Side-chain preferences of a minibinder against a Bacteroidales mobilization protein

A single cysteine lies among the aromatic, aliphatic and charged residues of a largely helical site on a mobilization protein from Bacteroidales. This site was the target of a helical minibinder of 93 residues. All structures and effects on binding described here came from computational prediction, and none from laboratory measurement.

Target sequence: MQQRISALESQNEELVRQIETMEWTHREERTKFNEYMDKIQRYFPYVDKLLPLIDFCRNTLKFSERVVQELCKLKKVRLKGDFYSPEFNRKFRDESAAFSFEEDKNRKGHYHICMNDIPLVQWFRQKANEWRNCLGITPTKQDKRLKI

Starting binder sequence: SKKEKKELKKIVKKAKKELKQPYLKDLFNFLYAYYKRGSKENIRNLILLAFVFIKQLEKAIKKGKKISKKEKKDLKIAIKFIKKIIKLLQKNN

Structure prediction before any mutation:
């Protein structure tokens, strides 16, 4: 019993040392990464906003890596399917949707996703309004808070 | 992998040695720092960011009426090395 307790205490001390080393290394690497990110922001503005856009395409719209890669080459990608809108929590169908990453004309380096040459959020809102108008339902919650 | 990391470090070192523009050296420092964060998802994201950087650099060359011949040469060198990085990462991931 006493030998097992001593061995466990030795293991715990080693694990604590390993955790402290990992925490220091992680903090140092994060600091260096943030420094480099800050340096390139002057010349490549909004790089940090590209990652959320990529994540949205991959994890919300469920685009394949090949599709996301073509979008990152700034090419139009034509897709047929049902496209999920987080704002309306439903899918909207388009038989030939042209997706692209477009640079904002007034803010260089700012990219957003377009569908059929309009911002995707706007396309979803137009489709939601068309659906409600067809049914005679008044729009209830159309806030502009969804960002892509 | 250790082999991929070593090869990437060589590409970054060589690129920084050939480039004269400090902001382009900073770009390669960023790419290596991002790689060292080390997940498979981060590596896939790095490849995607690298494609966007190439397009931004190509755009700068094309619209660079106020960019010197020397800076245009540096931009082309940077694109060359970013393509090498993409090729390396796609081969192993």
């Amino acid at each position: 019993m006493q030998q097992r307790i001593s061995a466990l205490e030795s293991q715990n001390e080693e694990l604590v040392r390993q955790i402290e080393t990992m925490e220091w290394t992680h903090r140092e690497e994060r600091t260096k990464f943030n420094e480099y990110m800050d340096k390139i922001q002057r010349y490549f503005p909004y790089v940090d906003k590209l990652l959320p856009l990529i994540d949205f395409c991959r994890n919300t719209l469920k685009f394949s890596e090949r599709v996301v890669q073509e979008l990152c080459k700034l090419k139009k990608v034509r897709l047929k399917g049902d496209f999920y809108s987080p704002e309306f929590n439903r899918k909207f169908r388009d038989e030939s949707a042209a997706f692209s990453f477009e640079e904002d004309k007034n803010r260089k380096g700012h990219y957003h996703i377009c569908m059929n040459d309009i911002p995707l959020v706007q396309w979803f809102r137009q489709k939601a309004n068309e659906w409600r108008n067809c049914l005679g339902i008044t729009p209830t919650k159309q806030d502009k808070r969804l960002k892509i | 992998s250790k082999k991929e990391k070593k090869e990437l470090k060589k590409i970054v070192k060589k690129a920084k040695k050939e480039l004269k523009q400090p902001y382009l050296k900073d770009l390669f420092n960023f790419l290596y720092a991002y790689y060292k964060r080390g997940s498979k998802e981060n590596i896939r994201n790095l490849i995607l960011l690298a494609f966007v950087f190439i397009k931004q650099l190509e755009k700068a060359i094309k619209k660079g009426k106020k960019i010197s011949k020397k800076e245009k040469k540096d931009l082309k060198i940077a694109i060359k090395f970013i393509k090498k990085i993409i090729k390396l990462l796609q081969k192993n991931n």

The binder's second helix lay along the target from Phe33 to Val47, while its third crossed a hydrophobic patch and reached Cys72. Each variant was built on and compared with the working design, the best obtained up to that point.

Leu27Ile, in the second helix, ranked lower than the starting design and was discarded. Leucine had rested against target Phe44, and isoleucine touched Ile40 as well, but binder Leu49 and Phe51 lost contact with target Leu50 and Cys72, respectively. The β-branched side chain may have shifted how the helices sat on the target.

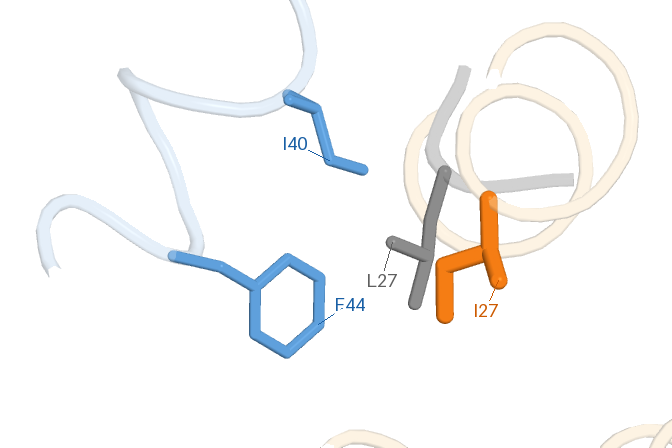
Leu27Ile beside target Ile40 and Phe44, with the old side chain in gray, the new one in orange and target residues in blue. The close-ups each come from a single predicted structure, whose polar contacts are dashed; the description keeps to bonds found in a majority of the models.

Arg37Gln with Leu48Ala was predicted to stabilize the complex. Gln37 kept the arginine's contact with target Phe33 and added a hydrogen bond to the backbone of target Glu29. In the third helix, Leu48 had pressed against target Ile54, Val68, Gln69 and Cys72, whereas alanine only grazed that surface. A smaller residue may have let the helix settle closer, although the two effects could not be separated. Both replacements entered the working design.

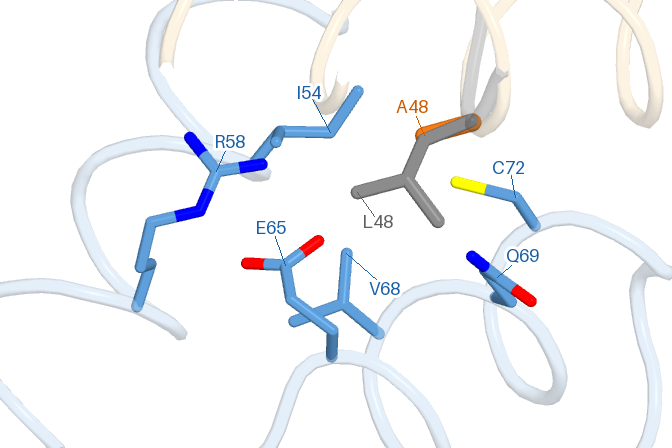
Leu48Ala among target Ile54, Val68, Gln69 and Cys72.

Gln56His, further along the third helix, was predicted to improve binding and was retained. Both residues lay against target Tyr46 and hydrogen-bonded to target Tyr111, so the contacts alone did not explain the gain. A flat, rigid imidazole may suit these aromatic neighbours better than a flexible amide.

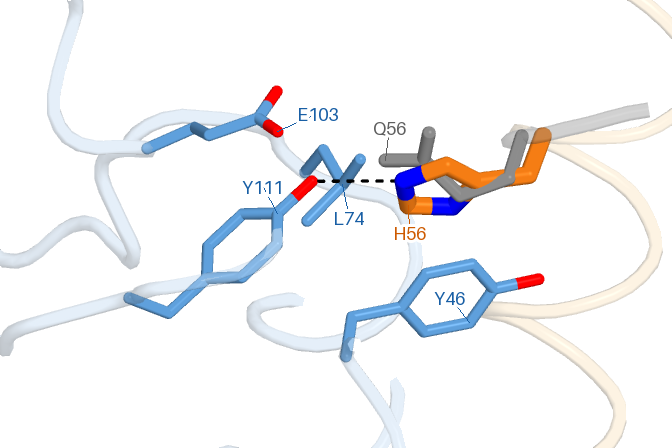
Gln56His near target Tyr46 and Tyr111.

The pairing of Leu49Trp and Phe51Lys ranked far lower and was rejected. Leu49 had nestled among target Val47, Leu51 and Ile54, and Phe51 had covered target Gln69, Cys72 and Lys73. The variant could not be placed reliably on the target, leaving its contacts unknown. Crowding by the indole, a positive charge near Lys73, or both could have been responsible.

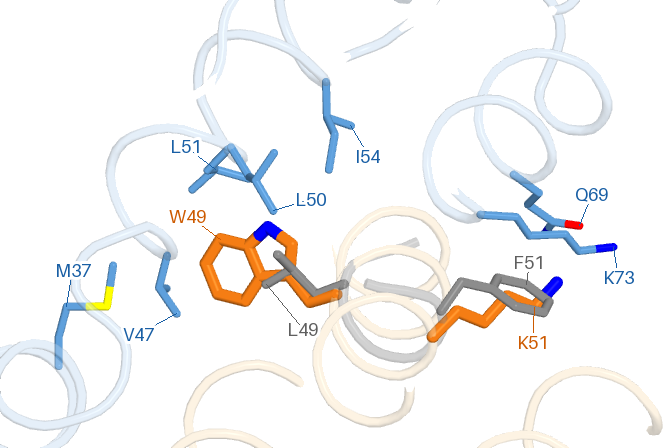
Leu49Trp and Phe51Lys with target Val47, Leu51, Ile54, Gln69 and Lys73.

Gln90Glu, in the fourth helix, left the ranking essentially unchanged and was not kept. The glutamine's hydrogen bond to target Gln69 gave way to a glancing contact, suggesting that this bond contributed little.

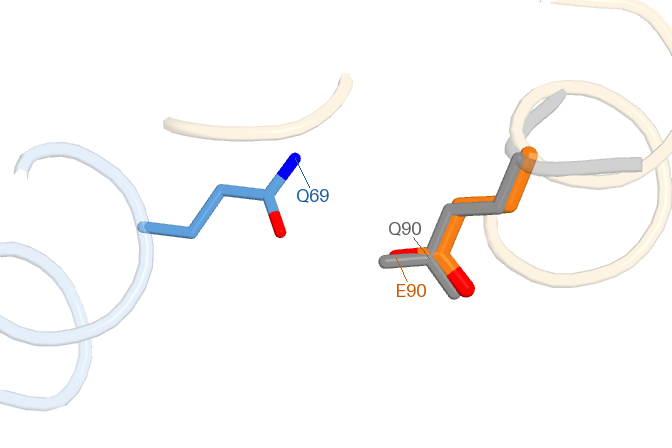
Gln90Glu beside target Gln69.

His56Leu together with Gln90Tyr was predicted to destabilize the complex severely, and neither was adopted. Tyr90 preserved the hydrogen bond to target Gln69. Leu56 touched target Phe44 and Tyr46 but could not hydrogen-bond to Tyr111, which paired with binder Lys59 instead. Position 56 was the likelier cause, though this variant did not isolate it.

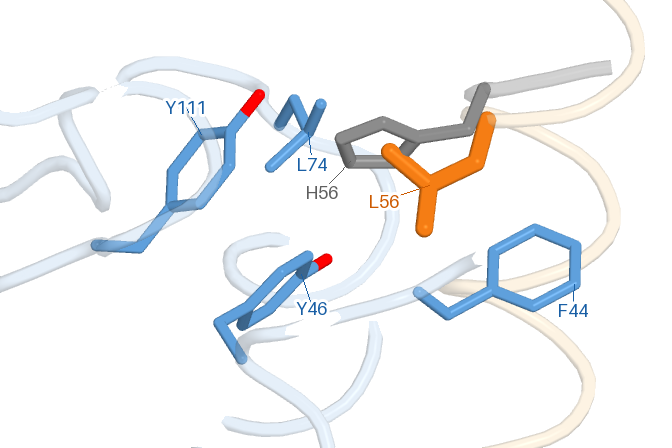
His56Leu near target Phe44, Tyr46 and Tyr111.

Phe30Trp with Val52Ala ranked higher and became the working design. Tryptophan occupied the same broad hydrophobic surface as phenylalanine, formed by target Phe33, Tyr36, Met37, Ile40 and Val47. Ala52 stayed against target Cys72 but gave up the valine's contacts with Tyr46 and Leu50, along with a backbone hydrogen bond to Cys72. Binder Leu49 meanwhile regained target Leu50. Fuller coverage by the indole or a closer fit around alanine might account for the gain, but neither was tested alone.

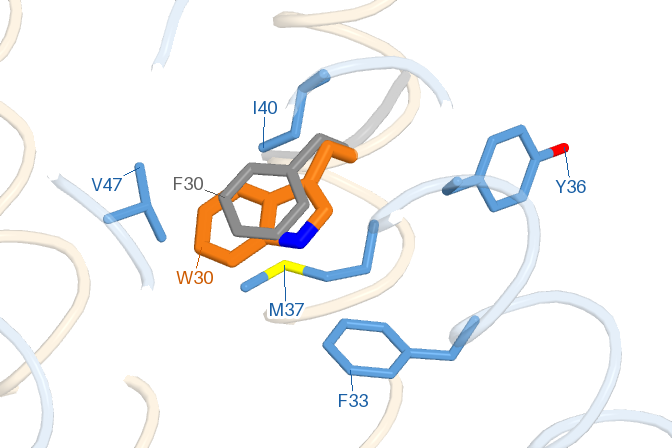
Phe30Trp against target Phe33, Tyr36, Met37, Ile40 and Val47.

On its own, His56Ile was predicted to impair binding greatly, so histidine stayed. Isoleucine still met target Tyr46 but lost both the packing and the hydrogen bond with Tyr111. Since glutamine and histidine made that bond and both aliphatic residues lacked it, the position appeared to need a polar partner for the tyrosine.

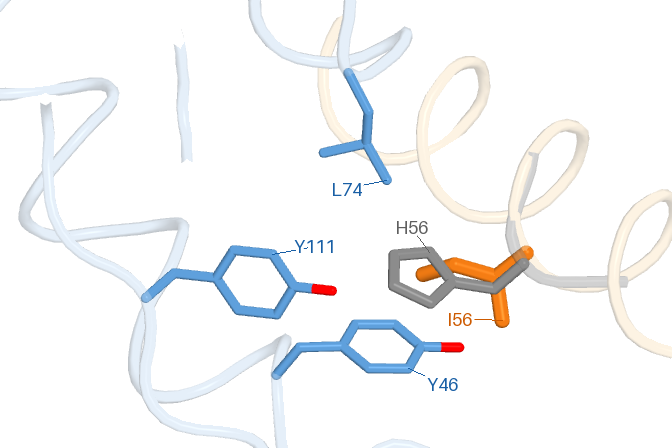
His56Ile near target Tyr46 and Tyr111.

Asp26Val and Asn29Asp, combined in the second helix, ranked about level with the working design and were set aside. Val26 kept the contact with target Lys39 and extended to Ile40, while Asp29 lay on target Tyr36 as asparagine had. These positions seemed tolerant, unless opposing effects had cancelled.

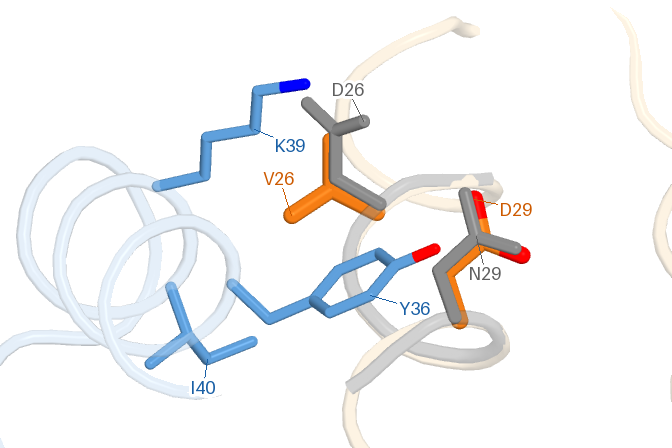
Asp26Val and Asn29Asp alongside target Tyr36, Lys39 and Ile40.

Ile47Asn made no appreciable difference to the ranking and was not carried forward. Isoleucine had leaned on target Gln69, which asparagine scarcely reached, while binder Phe51 and Ala52 recovered interactions with target Cys72. The isoleucine contact was apparently dispensable.

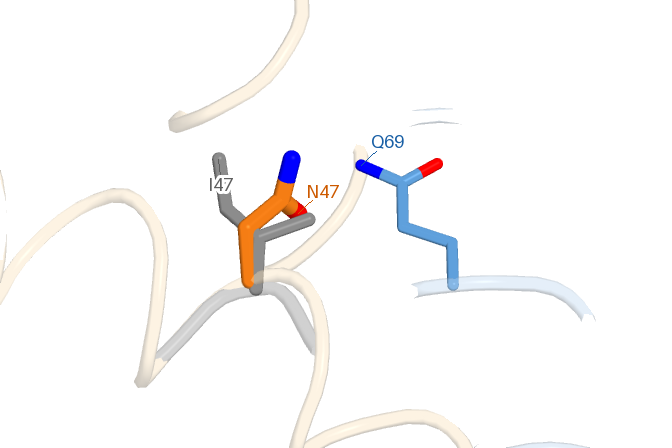
Ile47Asn beside target Gln69.

Phe51Lys with Phe53Leu was predicted to destabilize the complex markedly and was dropped. Lys51 hydrogen-bonded to target Gln69 but brought a positive charge close to target Lys73. Leu53 retained the phenylalanine's contacts with target Phe44 and Tyr46 yet no longer reached Val47, and the salt bridge from binder Arg44 to target Glu65 also disappeared. Repulsion and poorer hydrophobic filling were both plausible causes.

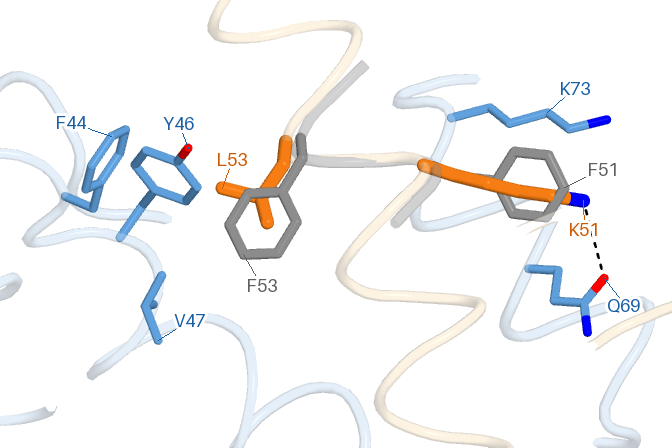
Phe51Lys and Phe53Leu with target Phe44, Tyr46, Val47, Gln69 and Lys73.

The single replacement Leu49Glu ranked far lower and was also rejected. Leucine had sat against target Leu50, Leu51 and Ile54, and with glutamate no dependable binding arrangement emerged. The likely reason was the cost of burying a carboxylate among aliphatic side chains.

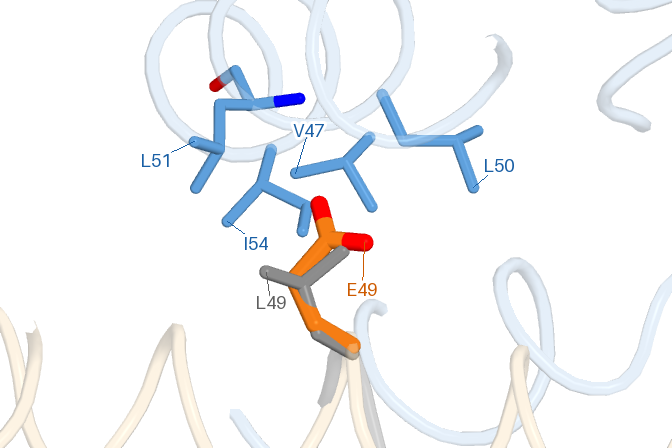
Leu49Glu, laid onto the earlier design's pose, among target Val47, Leu50, Leu51 and Ile54.

Asn29Gln with Arg44Tyr had little effect on predicted binding, and the working design stood. Gln29 remained on target Tyr36. Tyr44 touched target Glu65 without the arginine's salt bridge, but also removed a positive charge from the vicinity of target Arg58, so loss and relief may have balanced.

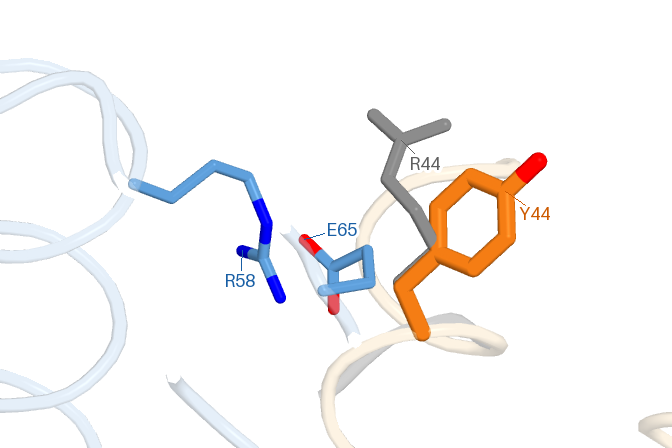
Arg44Tyr near target Arg58 and Glu65.

Phe51Trp ranked much the same as the working design and was not adopted. The indole covered target Gln69 and Lys73, as the phenyl ring had, and its added hydrogen bond to Gln69 brought no evident benefit.

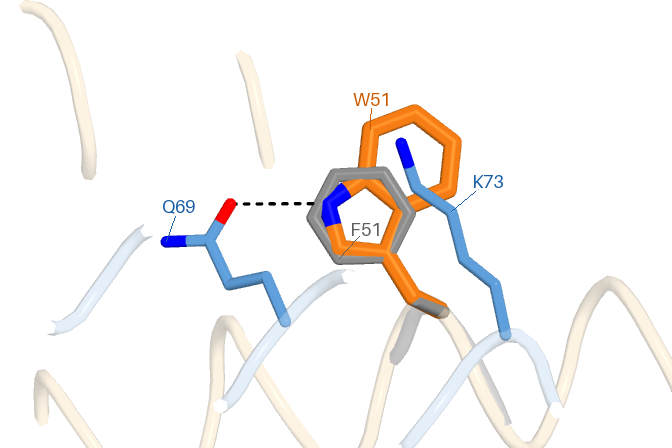
Phe51Trp against target Gln69 and Lys73.

Phe51His was likewise neutral in the ranking, and phenylalanine remained. The smaller ring also lay against target Gln69 and Lys73, suggesting that this surface accepted aromatic rings of varied size and polarity.

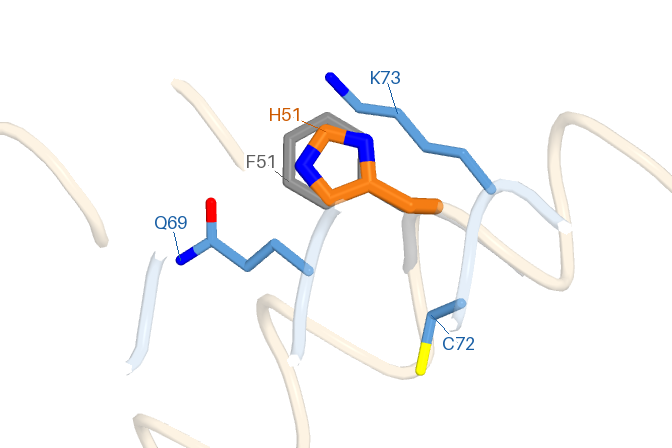
Phe51His near target Gln69, Cys72 and Lys73.

The best design overall carried Phe30Trp, Arg37Gln, Leu48Ala, Val52Ala and Gln56His. It ranked far higher than the starting design, and its interface was predicted with confidence.

Final binder sequence: SKKEKKELKKIVKKAKKELKQPYLKDLFNWLYAYYKQGSKENIRNLIALAFAFIKHLEKAIKKGKKISKKEKKDLKIAIKFIKKIIKLLQKNN

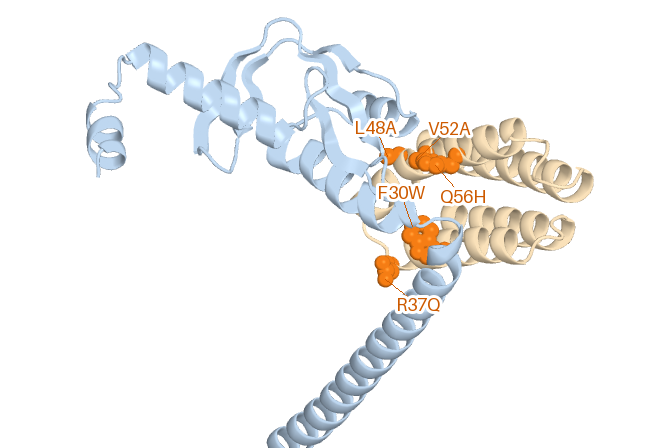
The final complex, with the target in pale blue, the binder in pale orange and side chains that differ from the start as orange spheres.

Taken together, the predictions favored a hydrophobic interface with one well-placed polar residue. The clearest preferences were for leucine at binder position 49, against target Leu50, Leu51 and Ile54, and for histidine at 56, hydrogen-bonded to target Tyr111. The favored design also placed a large aromatic residue at 30 on the surface around target Tyr36 and Ile40, phenylalanine at 53 against target Phe44, Tyr46 and Val47, and alanines at 48 and 52 near target Cys72, although these positions were changed only in pairs. Position 51 accepted phenylalanine, tryptophan or histidine, while 26, 29, 44, 47 and 90 tolerated some change. The predictions argued against a negative charge at 49, aliphatic residues at 56 and isoleucine at 27 and, less certainly, against tryptophan at 49, lysine at 51 and leucine at 53.